Mutating a nanobody against an anti-sigma factor antagonist

The starting design was a 124-residue nanobody modelled against a patch of helices and loops on an anti-sigma factor antagonist from Planomonospora parontospora.

Target sequence: MAWANPPGSGTLSVLTGLRGAVVIVRPTGELTMSTAPYFRTRLEQAAVFNTPPRVVVDTEEITFCDSAGLDVLTAVLHEIERGGGRLVLSGRNDRLLRILKTTGMDGRLQPYATTEDAVSHLAAFE

Starting nanobody: QVQLVESGGGLVQAGGSLRLSCAASERTFSRYSMGWFRQAPGKEREFVAAISGAFGTTDYADSVKGRFTISRDNNKNTISLQMNSLKPEDTAVYYCAAQLRLFPTLEEEEVDHWGQGTQVTVSS

The predicted pose of the binder on its target:
Amino acid sequence: MAWANPPGSGTLSVLTGLRGAVVIVRPTGELTMSTAPYFRTRLEQAAVFNTPPRVVVDTEEITFCDSAGLDVLTAVLHEIERGGGRLVLSGRNDRLLRILKTTGMDGRLQPYATTEDAVSHLAAFE
Amino acid sequence: QVQLVESGGGLVQAGGSLRLSCAASERTFSRYSMGWFRQAPGKEREFVAAISGAFGTTDYADSVKGRFTISRDNNKNTISLQMNSLKPEDTAVYYCAAQLRLFPTLEEEEVDHWGQGTQVTVSS
Repeated sequence: MAWANPPGSGTLSVLTGLRGAVVIVRPTGELTMSTAPYFRTRLEQAAVFNTPPRVVVDTEEITFCDSAGLDVLTAVLHEIERGGGRLVLSGRNDRLLRILKTTGMDGRLQPYATTEDAVSHLAAFE
Repeated sequence: QVQLVESGGGLVQAGGSLRLSCAASERTFSRYSMGWFRQAPGKEREFVAAISGAFGTTDYADSVKGRFTISRDNNKNTISLQMNSLKPEDTAVYYCAAQLRLFPTLEEEEVDHWGQGTQVTVSS
């Protein structure tokens, strides 16, 4: 019987930090079908830390992102918005920014050039 | 903290041209989407033009398309608004605006920093 290689943090690791009531999630590596479940779990944990949820995903160290990665971001964003919260992106990751523009997600995911800018934006909203 | 200072306003005859400039006080300029809004006497402030922080793409209000051009010089921390074929209805105070996000919204309530404004008057 063949065994499955466990999914998880193979080519992806995630650091989580706090700035006041804002949770910062920093993935490093690839957002793909194989890493999406782990990424989703880490984002969902960040989303329940405070009420309402305020989450920044720092994209600077994402090296690859396909449609599975985008689906996680948009699904968790939707869940956060239903709870009255906000999720935004930070980092000038040009490859990801082009994907956001071409898919029409640039208004929904709201990328900021730096994590500091994103945190300041979320801290100003109640 | 970003401070925005406009210049280049003045009095001009209909059909003429003006070039507005906006200088930013900090080296954070490339992180912003930048734009121009205007407010005529007795009217609400309205969007004129924007240039994105991400790729420098531009957007314009319908009333100014083809006549106005926004441009950015990241080396000088400035944006400019070239206004051609000016009409009396372009008379307004023009405000430089910055949004921290990389893709601008056209909503004034999403502007993070405002300039003090510069008057443009177009006589008939």

Residues are numbered sequentially along each chain, not by an antibody scheme. All structures and effects were computed rather than measured, with outcomes judged from the predicted interface.

All three binding loops reached the target. In CDR1, R31 formed a salt bridge with target D117 and lay against target A113 and T114. Backbone hydrogen bonds linked S30, and G53 and A54 of CDR2, to target R92, while F55 covered target L97 and R98. CDR3 supplied four consecutive contact residues, L100 through F103. This design was the first baseline.

1. After mutation of F to V at position 103, the binder showed a large predicted loss in affinity. F103 had rested against target L97, K101, D106 and P111. Valine was probably too short to span this patch, and the variant had no reliable placement.

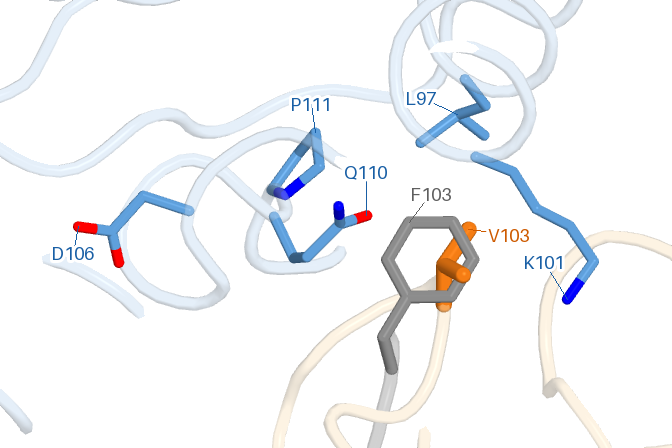
F to V at position 103 near target L97, K101, D106 and P111, with the old side chain gray, the new one orange and target residues blue. Here and below, any dashes link polar atoms that lie close in one sampled model; only those that persist from model to model count as bonds in the text.

2. With G to K at position 53 and R to H at position 101, predicted engagement faded sharply. The G53 backbone had hydrogen-bonded to target R92, and binder R101 to target Q110. No dependable complex emerged, and this variant alone could not apportion the loss.

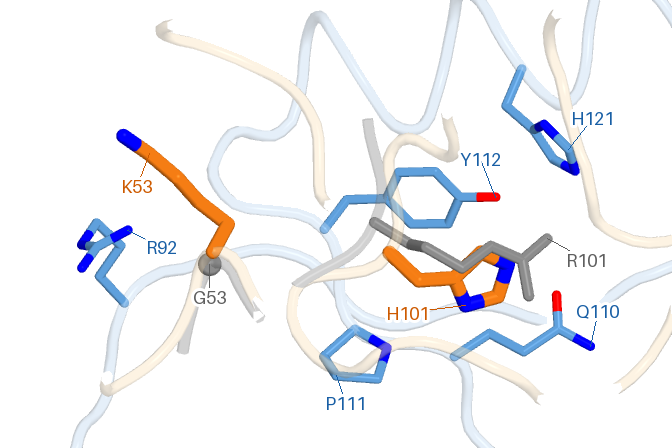
G to K at position 53 and R to H at position 101, with target R92, Q110 and Y112.

3. With T to R at position 105, predicted binding was far weaker than for the baseline. Binder T105 had no consistent target contact and the variant's placement was uncertain, so the contacts did not explain the loss.

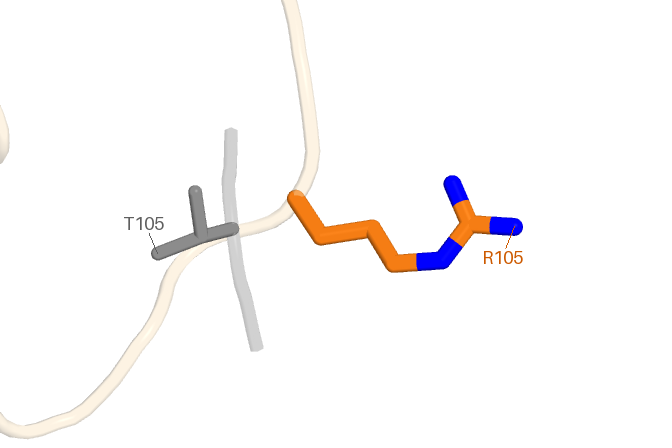
T to R at position 105, overlaid on the baseline pose, with no target residue close enough to draw.

4. For R to H at position 101 alone, the model reported severely impaired binding. The shorter histidine may have been unable to keep the hydrogen bond to target Q110, although its location was unresolved. This mutation could by itself have accounted for the loss in variant 2.

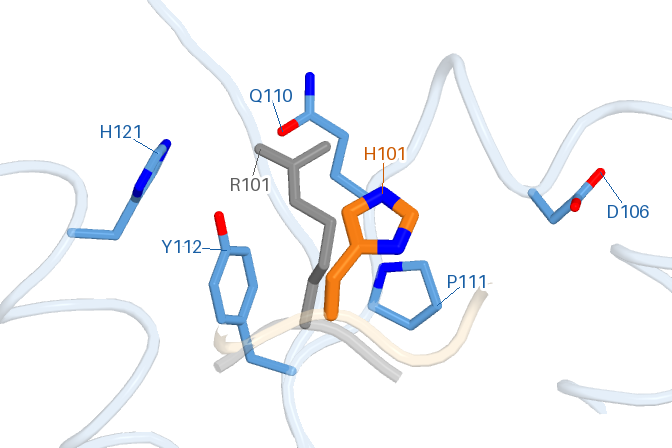
R to H at position 101, overlaid on the baseline pose near target Q110, Y112 and H121.

5. Under L to F at position 102, computed binding was much worse. L102 had nestled among target R92, L97, P111, Y112 and A113, with a backbone-to-backbone hydrogen bond to P111. The variant found no convincing fit, suggesting that the site could not accommodate a rigid ring.

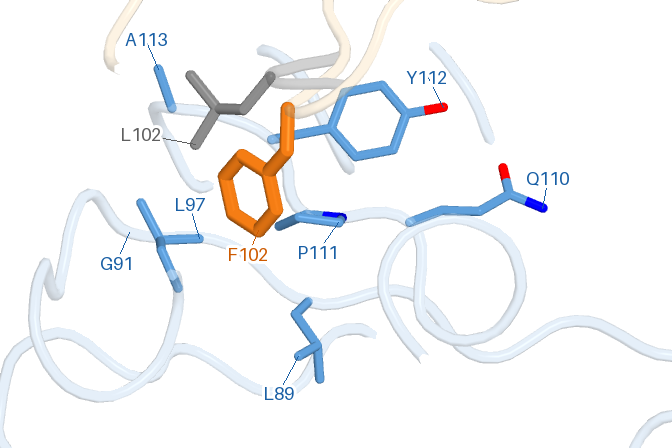
L to F at position 102, overlaid on the baseline pose among target L97, P111, Y112 and A113.

6. After R to L at position 31 and F to W at position 55, predicted affinity fell steeply and the binding geometry became uncertain. Leucine could not form the salt bridge to target D117, and tryptophan may have crowded target L97 and R98. Either could have been responsible.

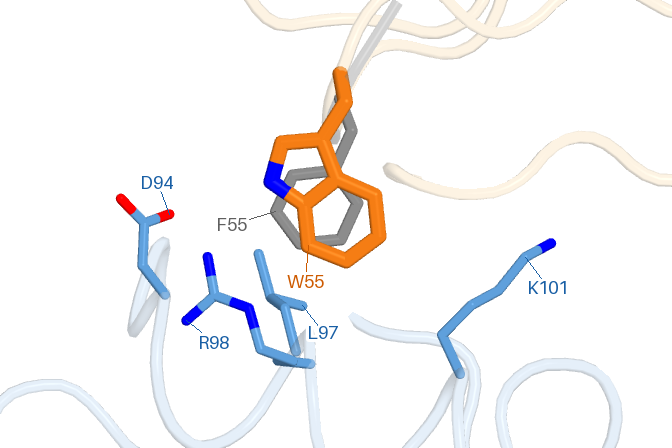
F to W at position 55 beside target D94, L97, R98 and K101.

7. With S to T at position 30, predicted engagement intensified. The backbone hydrogen bond to target R92 was unchanged, so no new contact explained the gain. Threonine's branched side chain may have steadied CDR1. This variant became the baseline.

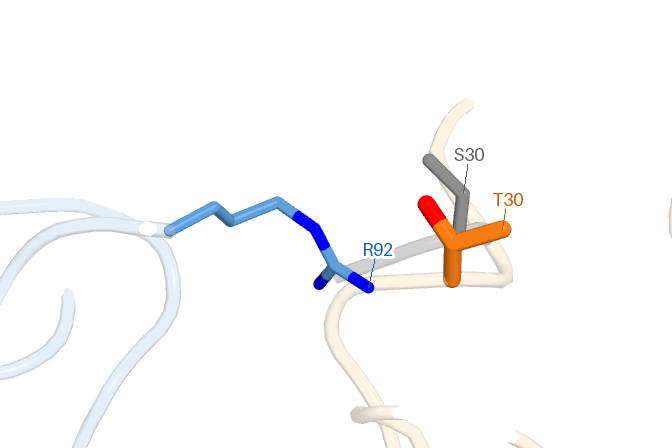
S to T at position 30 beside target R92.

8. With L to K at position 100 and L to V at position 102, modelled binding was far weaker, and no clear arrangement emerged. Lysine replaced a hydrophobic side chain lying against target D117, while valine shortened the residue that filled the site around target L97 and P111. Their effects could not be separated.

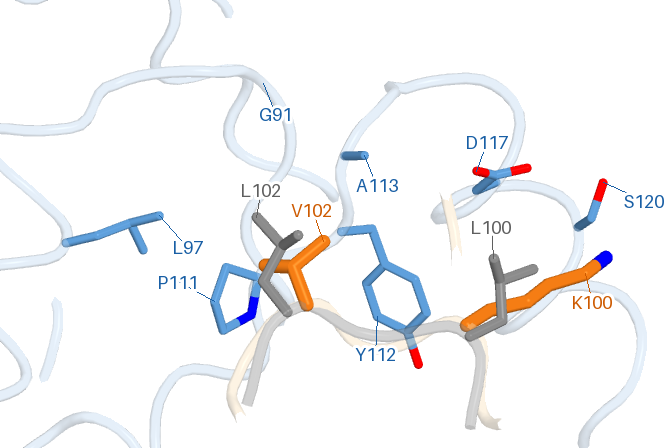
L to K at position 100 and L to V at position 102, with target L97, P111, Y112 and D117.

9. For G to S at position 53 and L to I at position 100, the model reported essentially unaltered binding. S53 hydrogen-bonded to target R92, as the glycine backbone had, and I100 kept the contact with target D117 while also reaching Y112. Both apparently preserved existing roles, and neither was carried forward.

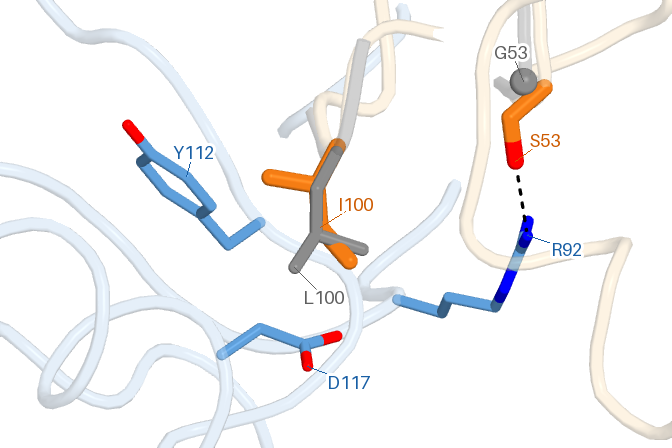
G to S at position 53 and L to I at position 100, with target R92, Y112 and D117.

10. Under T to R at position 105, now on the T30 baseline, predicted binding was again much worse. Here T105 had just grazed target Q110, too slight a contact to explain the loss. Arginine may have disturbed the shape of CDR3, but no trustworthy structure was available to show this.

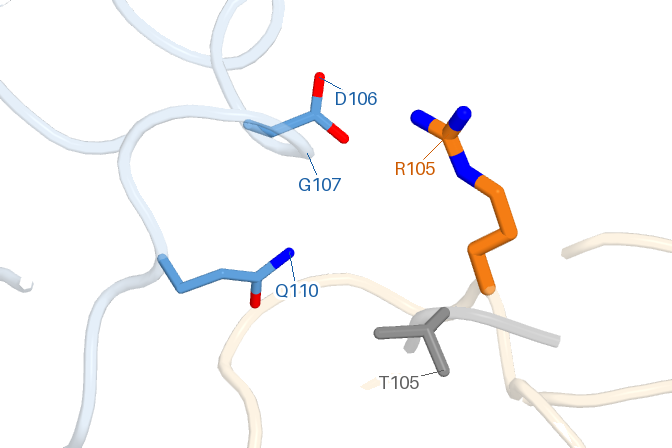
T to R at position 105, overlaid on the baseline pose near target D106, G107 and Q110.

11. After L to M at position 100 and F to Y at position 103, the binder lost much of its predicted affinity and could not be placed reliably. Methionine added flexibility beside target D117, and tyrosine brought a polar hydroxyl to the ring that had touched target L97 and P111. Neither mutation was tested alone.

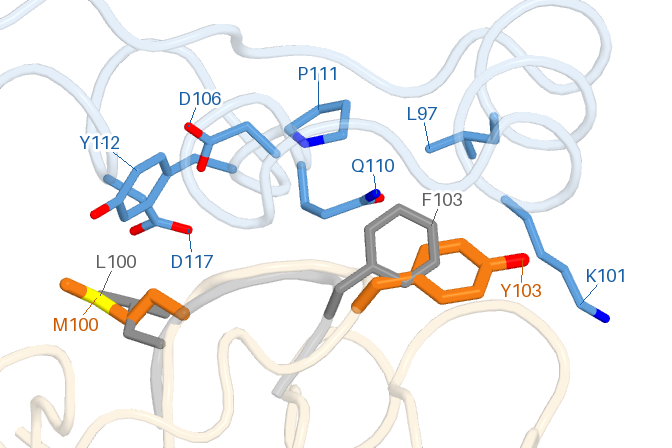
L to M at position 100 and F to Y at position 103, with target L97, D106, P111 and D117.

12. With L to R at position 100, predicted engagement faded drastically, leaving no settled complex. Although L100 lay against the acidic target D117, an opposite charge did not help. The position probably depended more on compact hydrophobic packing than on charge pairing.

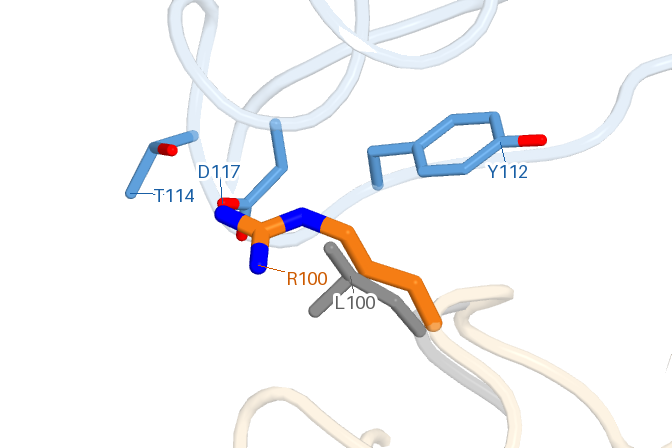
L to R at position 100, overlaid on the baseline pose near target Y112, T114 and D117.

13. With R to Y at position 101, computed binding was far weaker and the orientation doubtful. In the baseline, binder R101 had hydrogen-bonded to target Q110 and Y112 and leaned on the latter, despite sitting near the positive target R86. Any relief of repulsion seemed outweighed by losing arginine's reach and hydrogen bonds.

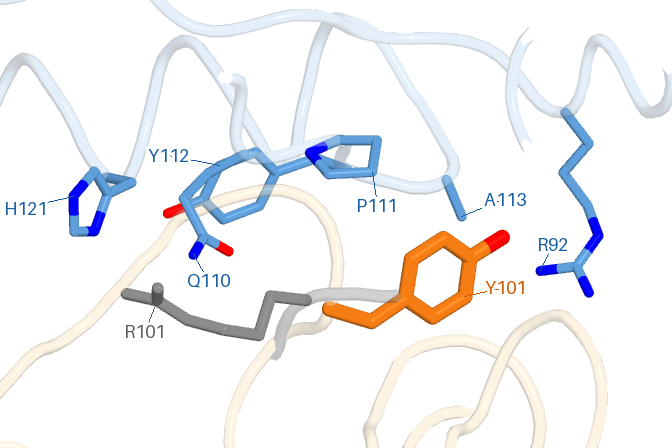
R to Y at position 101, overlaid on the baseline pose near target Q110, Y112 and H121.

14. For G to A at position 53 and T to Y at position 57, the model reported improved binding. Y57 lay against target K101, which threonine had only brushed, and an aromatic ring generally suits lysine's long side chain. A53 lost the backbone hydrogen bond to target R92, keeping only a marginal contact, and binder R101 was no longer close to target R86. The tyrosine contact was a plausible cause, but neither mutation was isolated. Both entered the baseline.

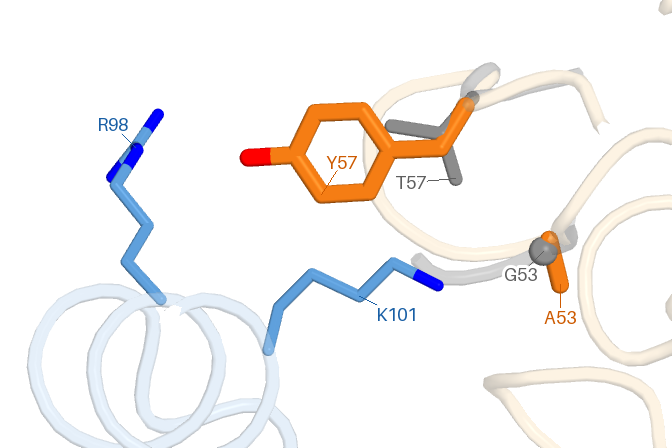
G to A at position 53 and T to Y at position 57, with target R98 and K101.

15. Under L to V at position 100, predicted binding was essentially unaffected. Valine met target D117 as leucine had, suggesting that a smaller branched hydrophobic residue sufficed. The baseline kept leucine.

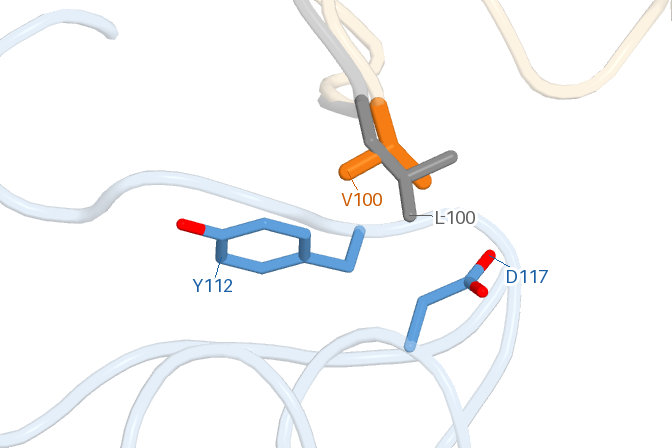
L to V at position 100 beside target Y112 and D117.

16. After T to Y at position 30, the binder showed a predicted loss in affinity. The backbone hydrogen bond to target R92 persisted, R31 added packing against target D117, and Y57 gained a hydrogen bond to target R98. These contacts did not explain the decline, and threonine was retained.

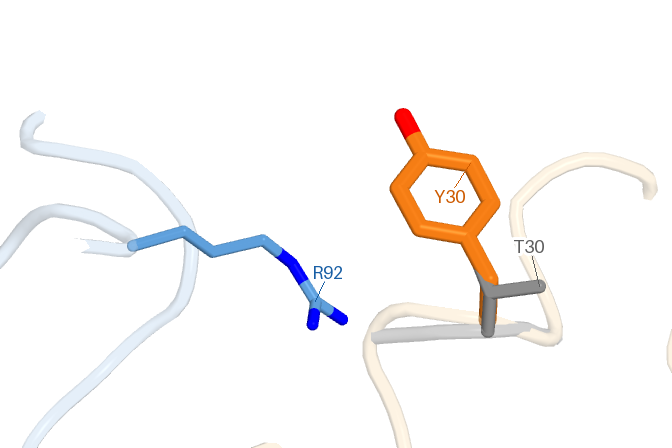
T to Y at position 30 beside target R92.

The best design was variant 14, carrying S to T at position 30, G to A at position 53 and T to Y at position 57. It was predicted to bind far better than the starting design, with moderate confidence in its interface.

Final nanobody: QVQLVESGGGLVQAGGSLRLSCAASERTFTRYSMGWFRQAPGKEREFVAAISAAFGYTDYADSVKGRFTISRDNNKNTISLQMNSLKPEDTAVYYCAAQLRLFPTLEEEEVDHWGQGTQVTVSS

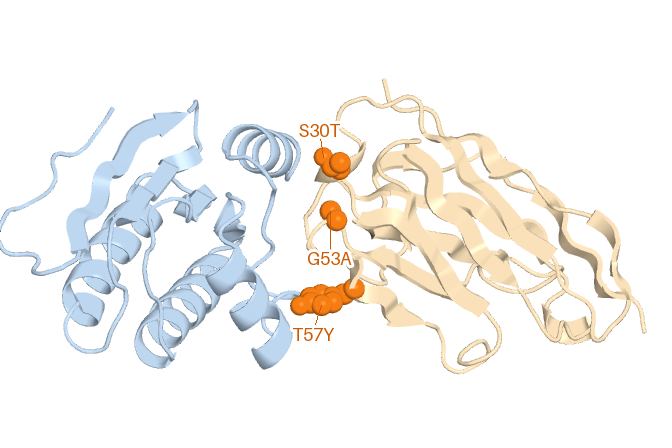
The final complex, with the target pale blue, the binder pale orange and the side chains that differ from the start as orange spheres.

Overall, the predictions favored an intact CDR3 core: arginine at 101 to reach target Q110 and Y112, leucine at 102 to fit among target L97, P111 and their neighbors, and phenylalanine at 103 to span target L97, K101, D106 and P111. Position 100, against target D117, accepted the branched hydrophobic residues leucine, valine and, in a double mutant, isoleucine. Around this core, the favored design kept R31 paired with target D117 and F55 against target D94, L97 and R98. It added threonine at 30, and alanine at 53 together with a tyrosine at 57 that met target K101.

The predictions disfavored tyrosine at binder position 30, arginine at 100 or 105, histidine or tyrosine at 101, phenylalanine at 102 and valine at 103. The modelled gains came from adjusting CDR1 and CDR2 while leaving CDR3 unchanged.